A minibinder against a Corynebacterium tRNA adenosine deaminase-associated protein

The starting design was a helical minibinder of 66 residues that lay against its target, a putative tRNA adenosine deaminase-associated protein from Corynebacterium, mainly through its third helix. All structures and binding effects described here were computed, not observed.

Target sequence (possibly a single domain): MSASSFAVCLVRADNRWLASRFDLAAPEKFVQAAAAHVAGLRSEGPALALAAIEDDFFVIIRPQPGGAKLYISDALAATYDDYAQAVLDAMDAEVPEVDNIDDADPWPDGDDDILSDLGLSDQVLDVIAGDADAWASEQIDQILEELGVDASLDAIR

Starting design: SEEYEYLKAIITDYIRYLKRNDPVRLYYVAEALKASGLTDTPLYLLAAFSFKKYVRKSGADRILGQ

Folding the sequences together gives this model.
Amino acid sequence: MSASSFAVCLVRADNRWLASRFDLAAPEKFVQAAAAHVAGLRSEGPALALAAIEDDFFVIIRPQPGGAKLYISDALAATYDDYAQAVLDAMDAEVPEVDNIDDADPWPDGDDDILSDLGLSDQVLDVIAGDADAWASEQIDQILEELGVDASLDAIR
Amino acid sequence: SEEYEYLKAIITDYIRYLKRNDPVRLYYVAEALKASGLTDTPLYLLAAFSFKKYVRKSGADRILGQ
């Protein structure tokens, strides 16, 4: 998998975010594996995963009792991408139909409030996800900044 | 068929390579797939969306499409 696809885990502890990279699983196990990785840290504070696929779209996976909250920046990617299909399947969401590729805009889907308790409102998340001019890695950096993570993606190991 | 899945995987990898290294060539790949009648396939959609997104994200649509 290219450097343009990656996963980052965020854990809130001691009034700061701890960030680390982890291995991106194969598409059919992606959601389950990311949720299990984050849950396996057994954090007392909030914890979540952020992933980018081919610098194309991002996914947020936030484990909770009984499952996970999920968000995808562009559900249209499920028409051609197995990771996006896996996310929509996990959300029990339908793949949007493409009438005209030239006019298609990003199609955010999932739990719009997935980060609102952490200070990133559904309105701000929608603006970040809807920016067709931004690469997924840039959108993730914007999320990190809004959450108050001290490091950019390039500094996270 | 097994031959089809193998070719699909190779072409998918090539499209992803082009996305990273020569995204303008994706236009021609998408046009070739379209000419072959494959517009309802993930290969065509990957190539076409990848080119469209490249144009938007690079700002090339202001140069190419105004």
């Amino acid at each position: 998998m290219s450097a343009s696809s990656f996963a980052v885990c965020l854990v809130r502890a001691d009034n700061r975010w701890l960030a680390s990279r982890f291995d991106l699983a194969a598409p059919e196990k992606f959601v389950q594996a990311a949720a299990a990785h984050v849950a396996g840290l057994r954090s007392e504070g909030p914890a979540l995963a952020l992933a980018a696929i081919e610098d194309d779209f991002f996914v947020i996976i936030r484990p909770q009792p009984g499952g996970a909250k999920l968000y995808i920046s562009d559900a249209l990617a499920a028409t051609y991408d197995d990771y996006a299909q896996a996310v929509l399947d996990a959300m029990d969401a339908e793949v949007p139909e493409v009438d005209n590729i030239d006019d298609a805009d990003p199609w955010p889907d999932g739990d719009d409030d997935i980060l609102s308790d952490l200070g990133l409102s559904d309105q701000v998340l929608d603006v970040i996800a809807g920016d067709a001019d931004a690469w997924a890695s840039e959108q993730i950096d914007q999320i990190l900044e809004e959450l108050g993570v001290d490091a950019s993606l390039d500094a996270i190991r | 068929s097994e031959e089809y899945e193998y070719l699909k995987a190779i072409i998918t990898d090539y499209i992803r390579y082009l996305k990273r290294n020569d995204p303008v060539r994706l236009y021609y790949v998408a046009e070739a797939l379209k000419a072959s009648g494959l517009t309802d396939t993930p290969l065509y959609l990957l190539a076409a969306f990848s080119f469209k997104k490249y144009v938007r994200k690079s700002g090339a649509d202001r140069i190419l499409g105004q």

The binder's third helix set L45, L46 and F49 against target Y80, and Y44, L45, A48, F49 and K52 against target I101. Binder K53 paired with target D56 and D74, while K57 rested on the target loop from D133 to W135. From the first helix, R16, K19 and R20 formed salt bridges with target D81, D56 and E54, respectively. Each trial altered the incumbent, the best design so far.

1. The binder's L at position 46, which lay against target Y80, became F. The result was a predicted gain, and this variant became the incumbent. F46 kept the contact, and binder R16 moved its salt bridge from target D81 to E54. An aromatic ring probably suited the tyrosine better than leucine did.

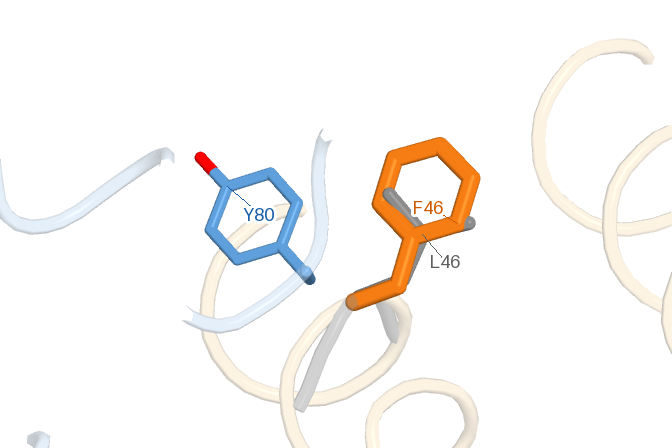
L to F at position 46 beside target Y80, with the old side chain gray, the new one orange and target residues blue. Dashes in these pictures mark polar contacts in a single prediction; the text follows the consensus of the predictions, so the two can differ.

2. Three substitutions came together: L to I at position 7, R to E at 20 and Y to D at 44. L7 had no lasting target contact, R20 paired with target E54, and Y44 touched target I101. A large predicted loss followed. No reliable binding arrangement emerged, and no single substitution could be blamed.

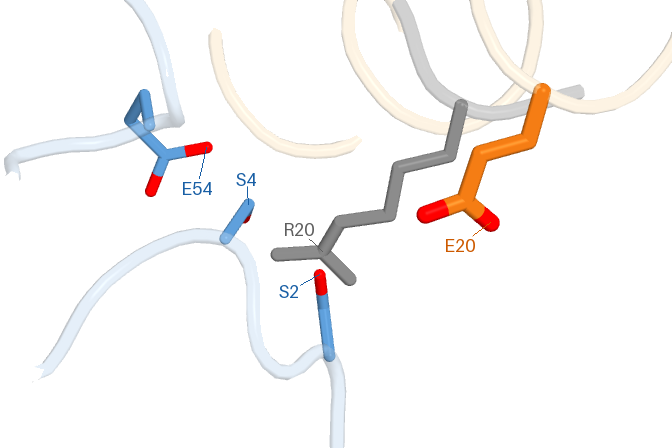
R to E at position 20, overlaid on the earlier pose, with target S2, S4 and E54.

3. R to E at position 56 replaced a binder residue that formed a salt bridge with target D133. This brought a predicted gain and was kept. E56 only grazed target A132 and D133, while binder K57 shifted a hydrogen bond from the backbone of target D56 to that of A132. The contacts did not clearly explain why giving up a salt bridge helped.

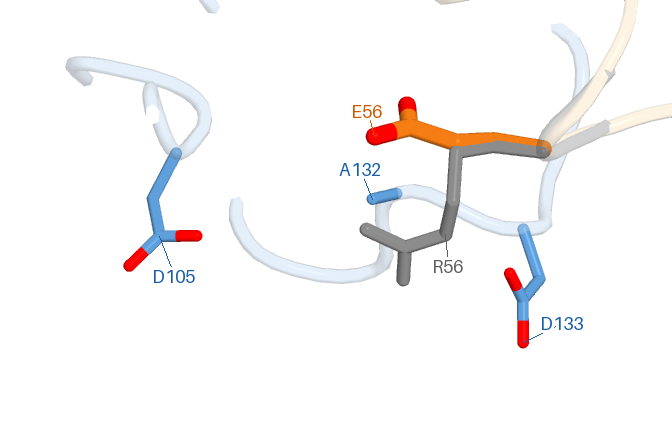
R to E at position 56, with target D105, A132 and D133.

4. Binder K57 hydrogen-bonded to the backbone of target A132 and A134 and lay along D133 to W135. Changing K to Y at this position gave a large predicted loss. The variant could not be placed with confidence. Tyrosine probably could not imitate a flexible chain presenting a charged amine to backbone oxygens.

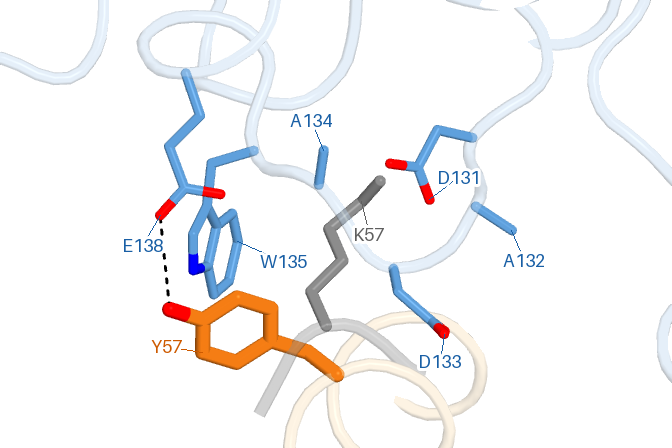
K to Y at position 57, with target D131 to W135 and E138.

5. Y to D at position 44 was tried alone, replacing the ring that touched target I101. The predicted loss was large, and no dependable pose remained. Negative charge near the target's acidic loop may have been responsible, and this substitution could have sufficed to cause the loss in trial 2.

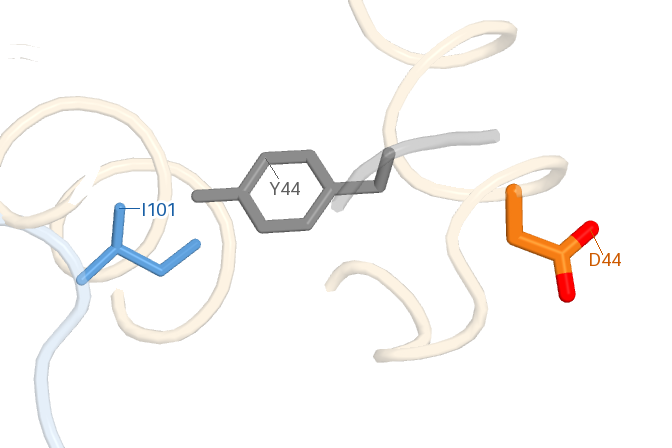
Y to D at position 44, overlaid on the earlier pose, with target I101.

6. A to L at position 48 enlarged a binder side chain lying against target I101. It produced a large predicted loss, with no settled pose. Alanine probably allowed a close approach that extra bulk disturbed.

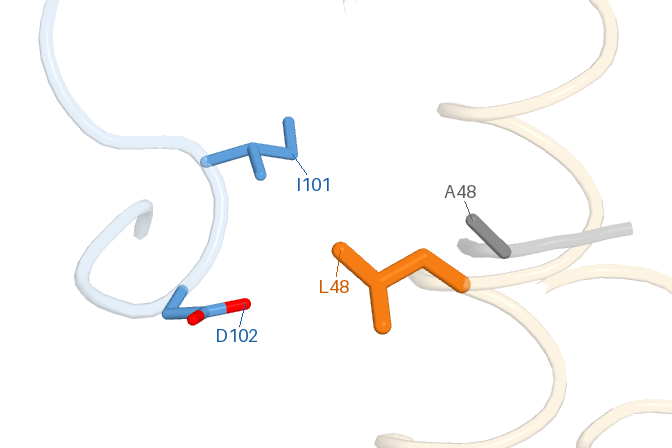
A to L at position 48, with target I101 and D102.

7. Y to Q at position 44 accompanied E to R at 56. Y44 touched target I101, and E56 brushed target A132 and D133. The pair incurred a large predicted loss and left the pose uncertain. Reversing trial 3 presumably cost something, but earlier designs had been placed with R56, so glutamine may also have contributed.

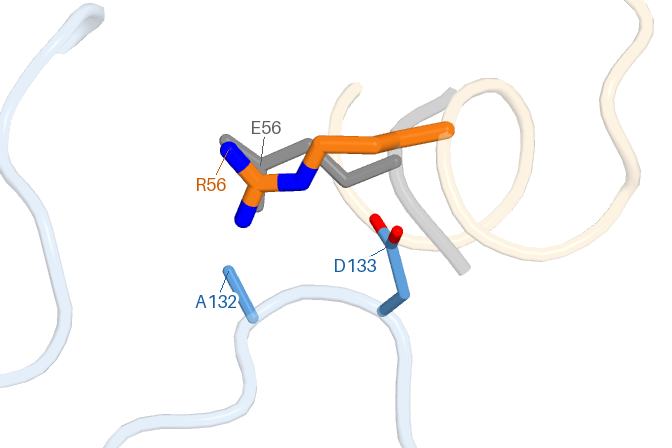
E to R at position 56, with target A132 and D133.

8. T to R at position 12 and R to E at 20 changed two first-helix residues, neither then in lasting contact with the target. A predicted gain made this the incumbent. E20 hydrogen-bonded to target S4, while R12 found no regular partner. The new bond may have helped, though the substitutions were not tested separately.

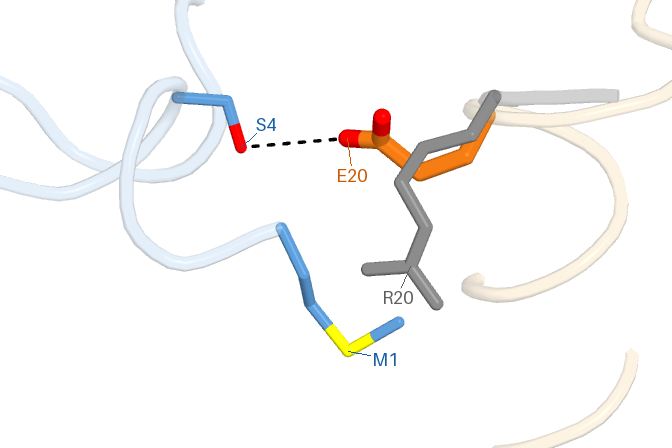
R to E at position 20, with target M1 and S4.

9. L to E at position 7 altered a binder residue with no persistent target contact. The outcome was a large predicted loss, without a credible pose. Interface contacts offered no explanation, but the leucine may have supported the binder's own fold.

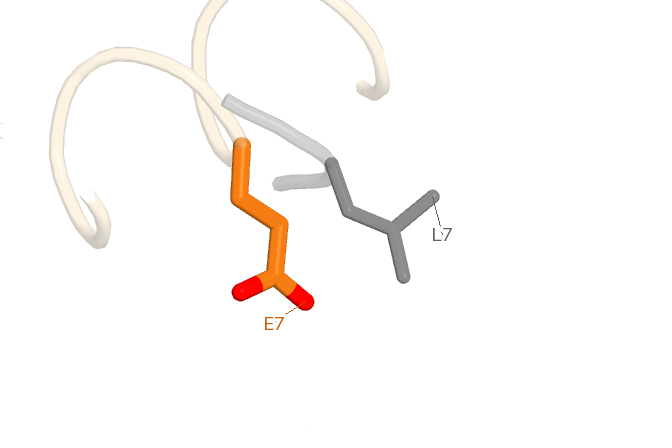
L to E at position 7, overlaid on the earlier pose, with no target residue close enough to draw.

10. The third helix received A to Y at position 48, K to I at 52 and K to H at 53. A48 touched target I101, and K52 lay on I101 and D102 and bonded to the A104 backbone. K53 paired with target D56 and D74 and hydrogen-bonded to Y80. Together they caused a large predicted loss. Y48 touched I101 and bonded to D102, but I52 lost contact and H53 kept only a hydrogen bond to D56. Binder Y44 and L45 also left I101. Removing the lysines from such an acidic surface was a plausible cause, as was crowding at 48.

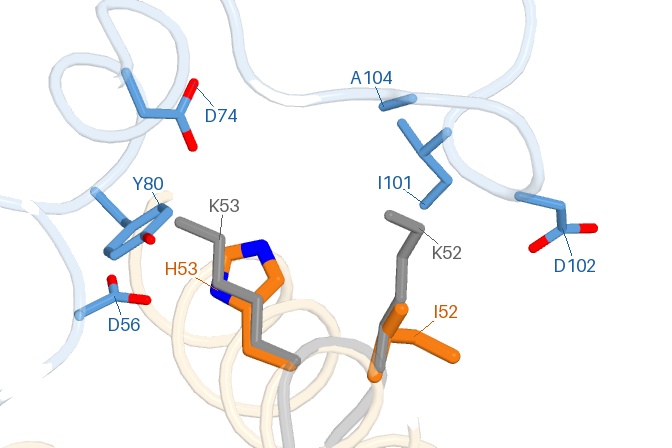
K to H at position 53 and K to I at 52, with target D56, D74, Y80, I101, D102 and A104.

11. K to Y at position 19 was combined with Y to N at 44. K19 then paired with target E54, and Y44 touched target I101. The combination earned a predicted gain and was carried forward. Y19 lay against target W135, N44 made no lasting contact, and binder Y4 and K8 gained hydrogen bonds to the target Y80 backbone. These additions may have outweighed lost contacts, including binder L45 with Y80, and the approach of binder E5 to target D82. A ring at 44 was evidently dispensable in this setting.

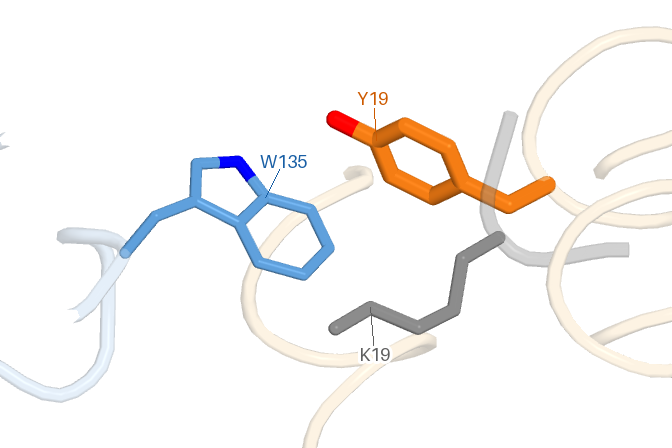
K to Y at position 19, with the old binder overlaid on the new pose, beside target W135.

12. R to H at position 12 came with K to L at 34. By now R12 formed a salt bridge with target E54, and K34, on the second helix, touched target D102. This was a predicted loss. L34 touched I101 and D102, but H12 scarcely reached E54, and binder R16 also lost its bonds there. Weaker charge pairing with E54 was a likely reason.

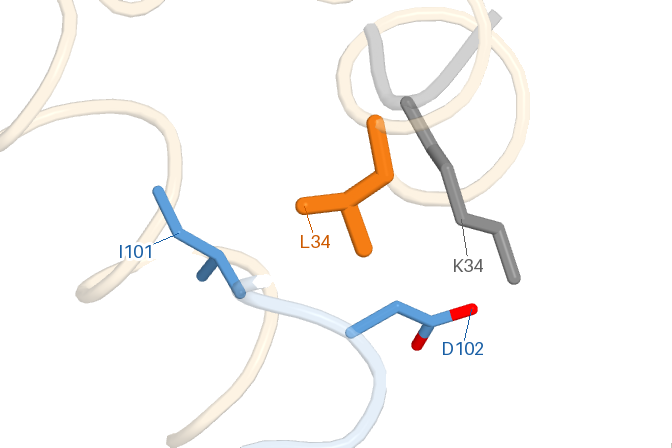
K to L at position 34, with target I101 and D102.

13. The substitutions were F to L at position 49 and K to N at 57. F49 lay among target L76, Y80 and I101, and K57 held the target loop from A132 to W135. A large predicted loss resulted. L49 kept Y80 and I101 but traded L76 for D102, and N57 bonded only to the D133 backbone. Binder K53 lost its bonds to target D74 and Y80. Both smaller side chains may have loosened the helix.

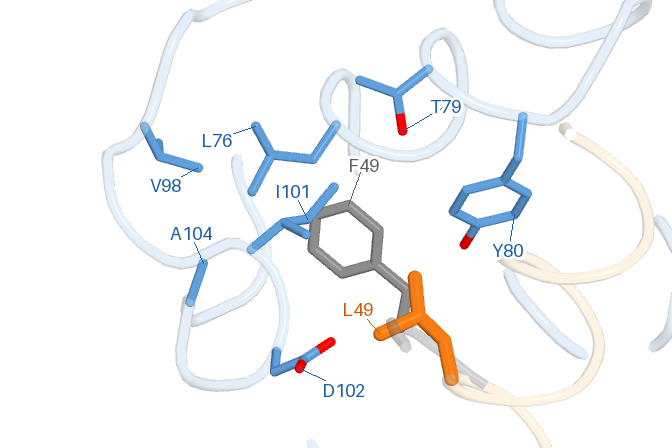
F to L at position 49, with target L76, T79, Y80, V98, I101, D102 and A104.

14. P to V at position 42 was paired with K to H at 53. P42 lightly touched target T79 and Y80, while K53 bonded to target D56, D74 and Y80. The variant showed a large predicted loss and no trustworthy pose. Shorter and mostly neutral, histidine probably served the aspartates poorly, although removing proline could also have mattered.

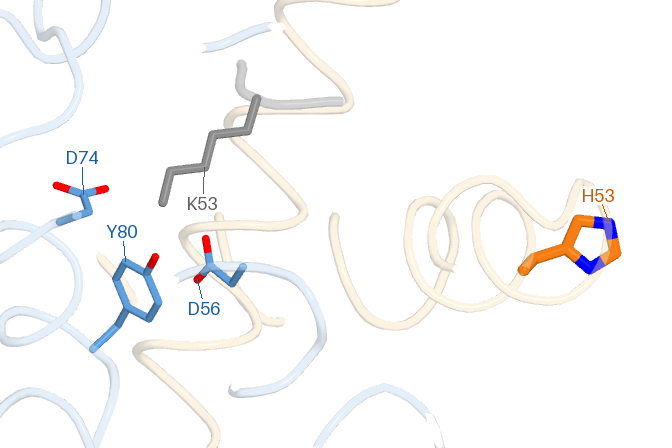
K to H at position 53, overlaid on the earlier pose, with target D56, D74 and Y80.

15. This trial combined K to M at position 8, R to Y at 12 and Y to M at 54. K8 bonded to the target Y80 backbone, R12 paired with target E54, and Y54 touched target W135. The predicted loss was large, and the binder's placement was unresolved. Losing positive charge, the aromatic contact or both could have accounted for it.

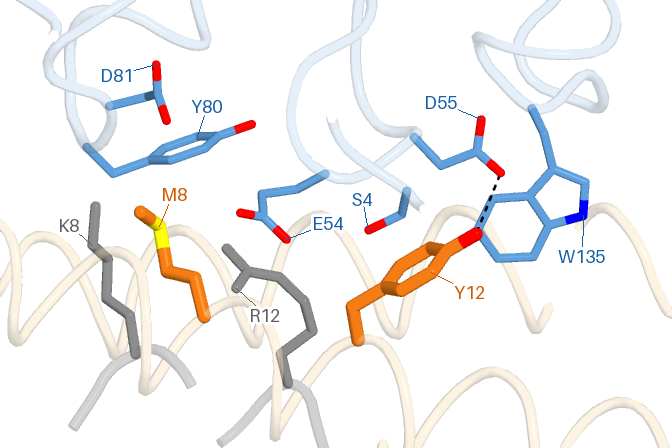
R to Y at position 12 and K to M at 8, with target S4, E54, D55, Y80, D81 and W135.

16. K to W at position 57 replaced the lysine holding the backbone of target A132 and A134. It led to a large predicted loss, with no convincing pose. As with tyrosine and asparagine, the missing long, charged side chain was the likely problem.

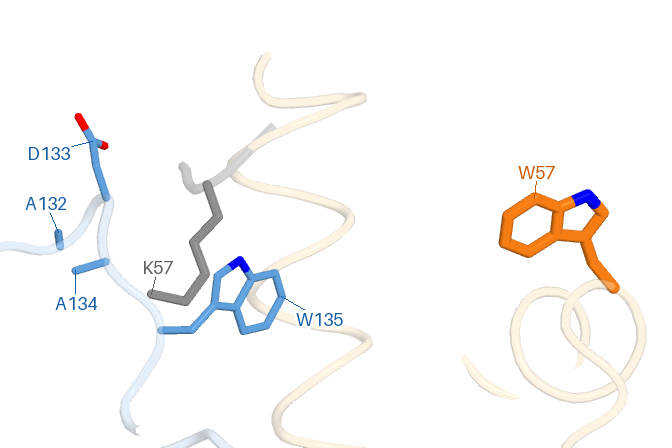
K to W at position 57, overlaid on the earlier pose, with target A132 to W135.

17. A to S at position 9, A to V at 47 and S to T at 50 changed binder residues without lasting target contacts. They yielded a predicted gain and entered the incumbent. None of the new residues engaged the target. However, binder K34 gained contact with target I101 and a salt bridge to D102, and L45 reached target T79, while R16 left target E54 and F49 left L76. A small adjustment of the binder's helices may have been responsible.

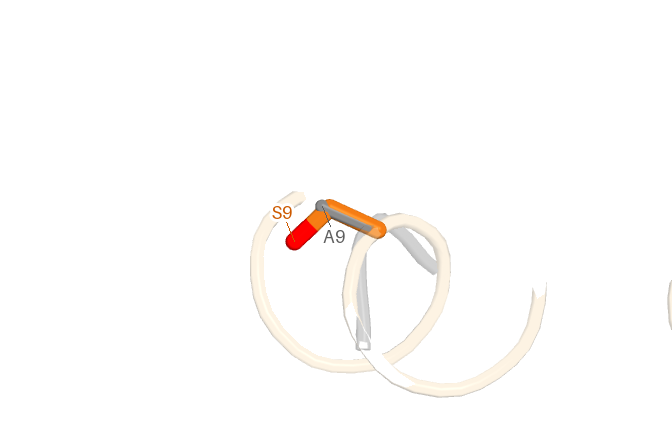
A to S at position 9, with no target residue close enough to draw.

18. Y to F at position 4 joined K to L at 34. Y4 bonded to the target Y80 backbone, and K34 touched target I101 and paired with D102. Predicted binding was essentially unchanged, so the incumbent stayed. F4 only skimmed Y80, and L34 kept its neighbours without the salt bridge. Neither polar bond appeared essential, though opposing effects could have cancelled.

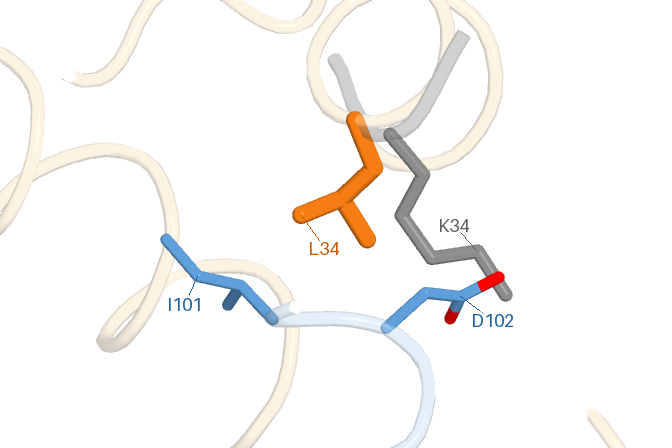
K to L at position 34, with target I101 and D102.

The best design overall came from trial 17 and carried the substitutions of trials 1, 3, 8, 11 and 17. It showed a large predicted gain over the start, with a confidently modelled interface.

Final design: SEEYEYLKSIIRDYIRYLYENDPVRLYYVAEALKASGLTDTPLNLFVAFTFKKYVEKSGADRILGQ

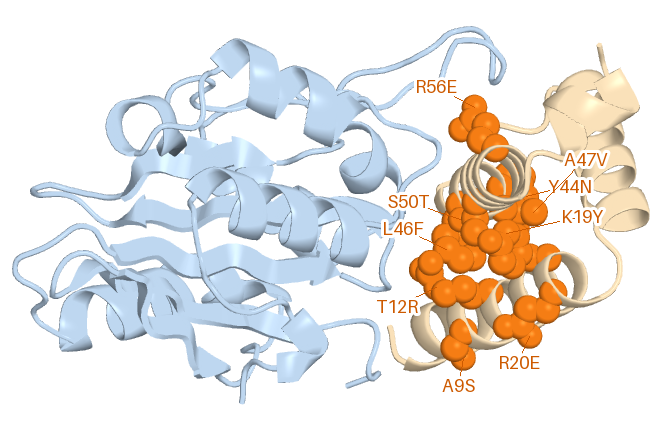
The final complex, with the target pale blue, the binder pale orange and side chains that differ from the start as orange spheres.

The predictions favored a binder that covered this target's exposed nonpolar groups and met its surrounding acids with long, positive side chains. The third helix carried the interface, with aromatic F46 and F49 against target Y80 and small A48 against target I101. Binder K52 served target D102 to D105, K53 served D56 and D74, and K57 held the backbone of A132 and A134. The evidence from lone substitutions was clearest for F46, A48 and K57. Support came from binder R12 at target E54, and from Y19 and Y54 at target W135.

The predictions disfavored bulk at binder position 48, rings at 57, acids at 7 and 44, and combinations that removed K53 or R12. Positive charge was not preferred everywhere: glutamate was favored over arginine at 56, and the lysine at 34 appeared replaceable.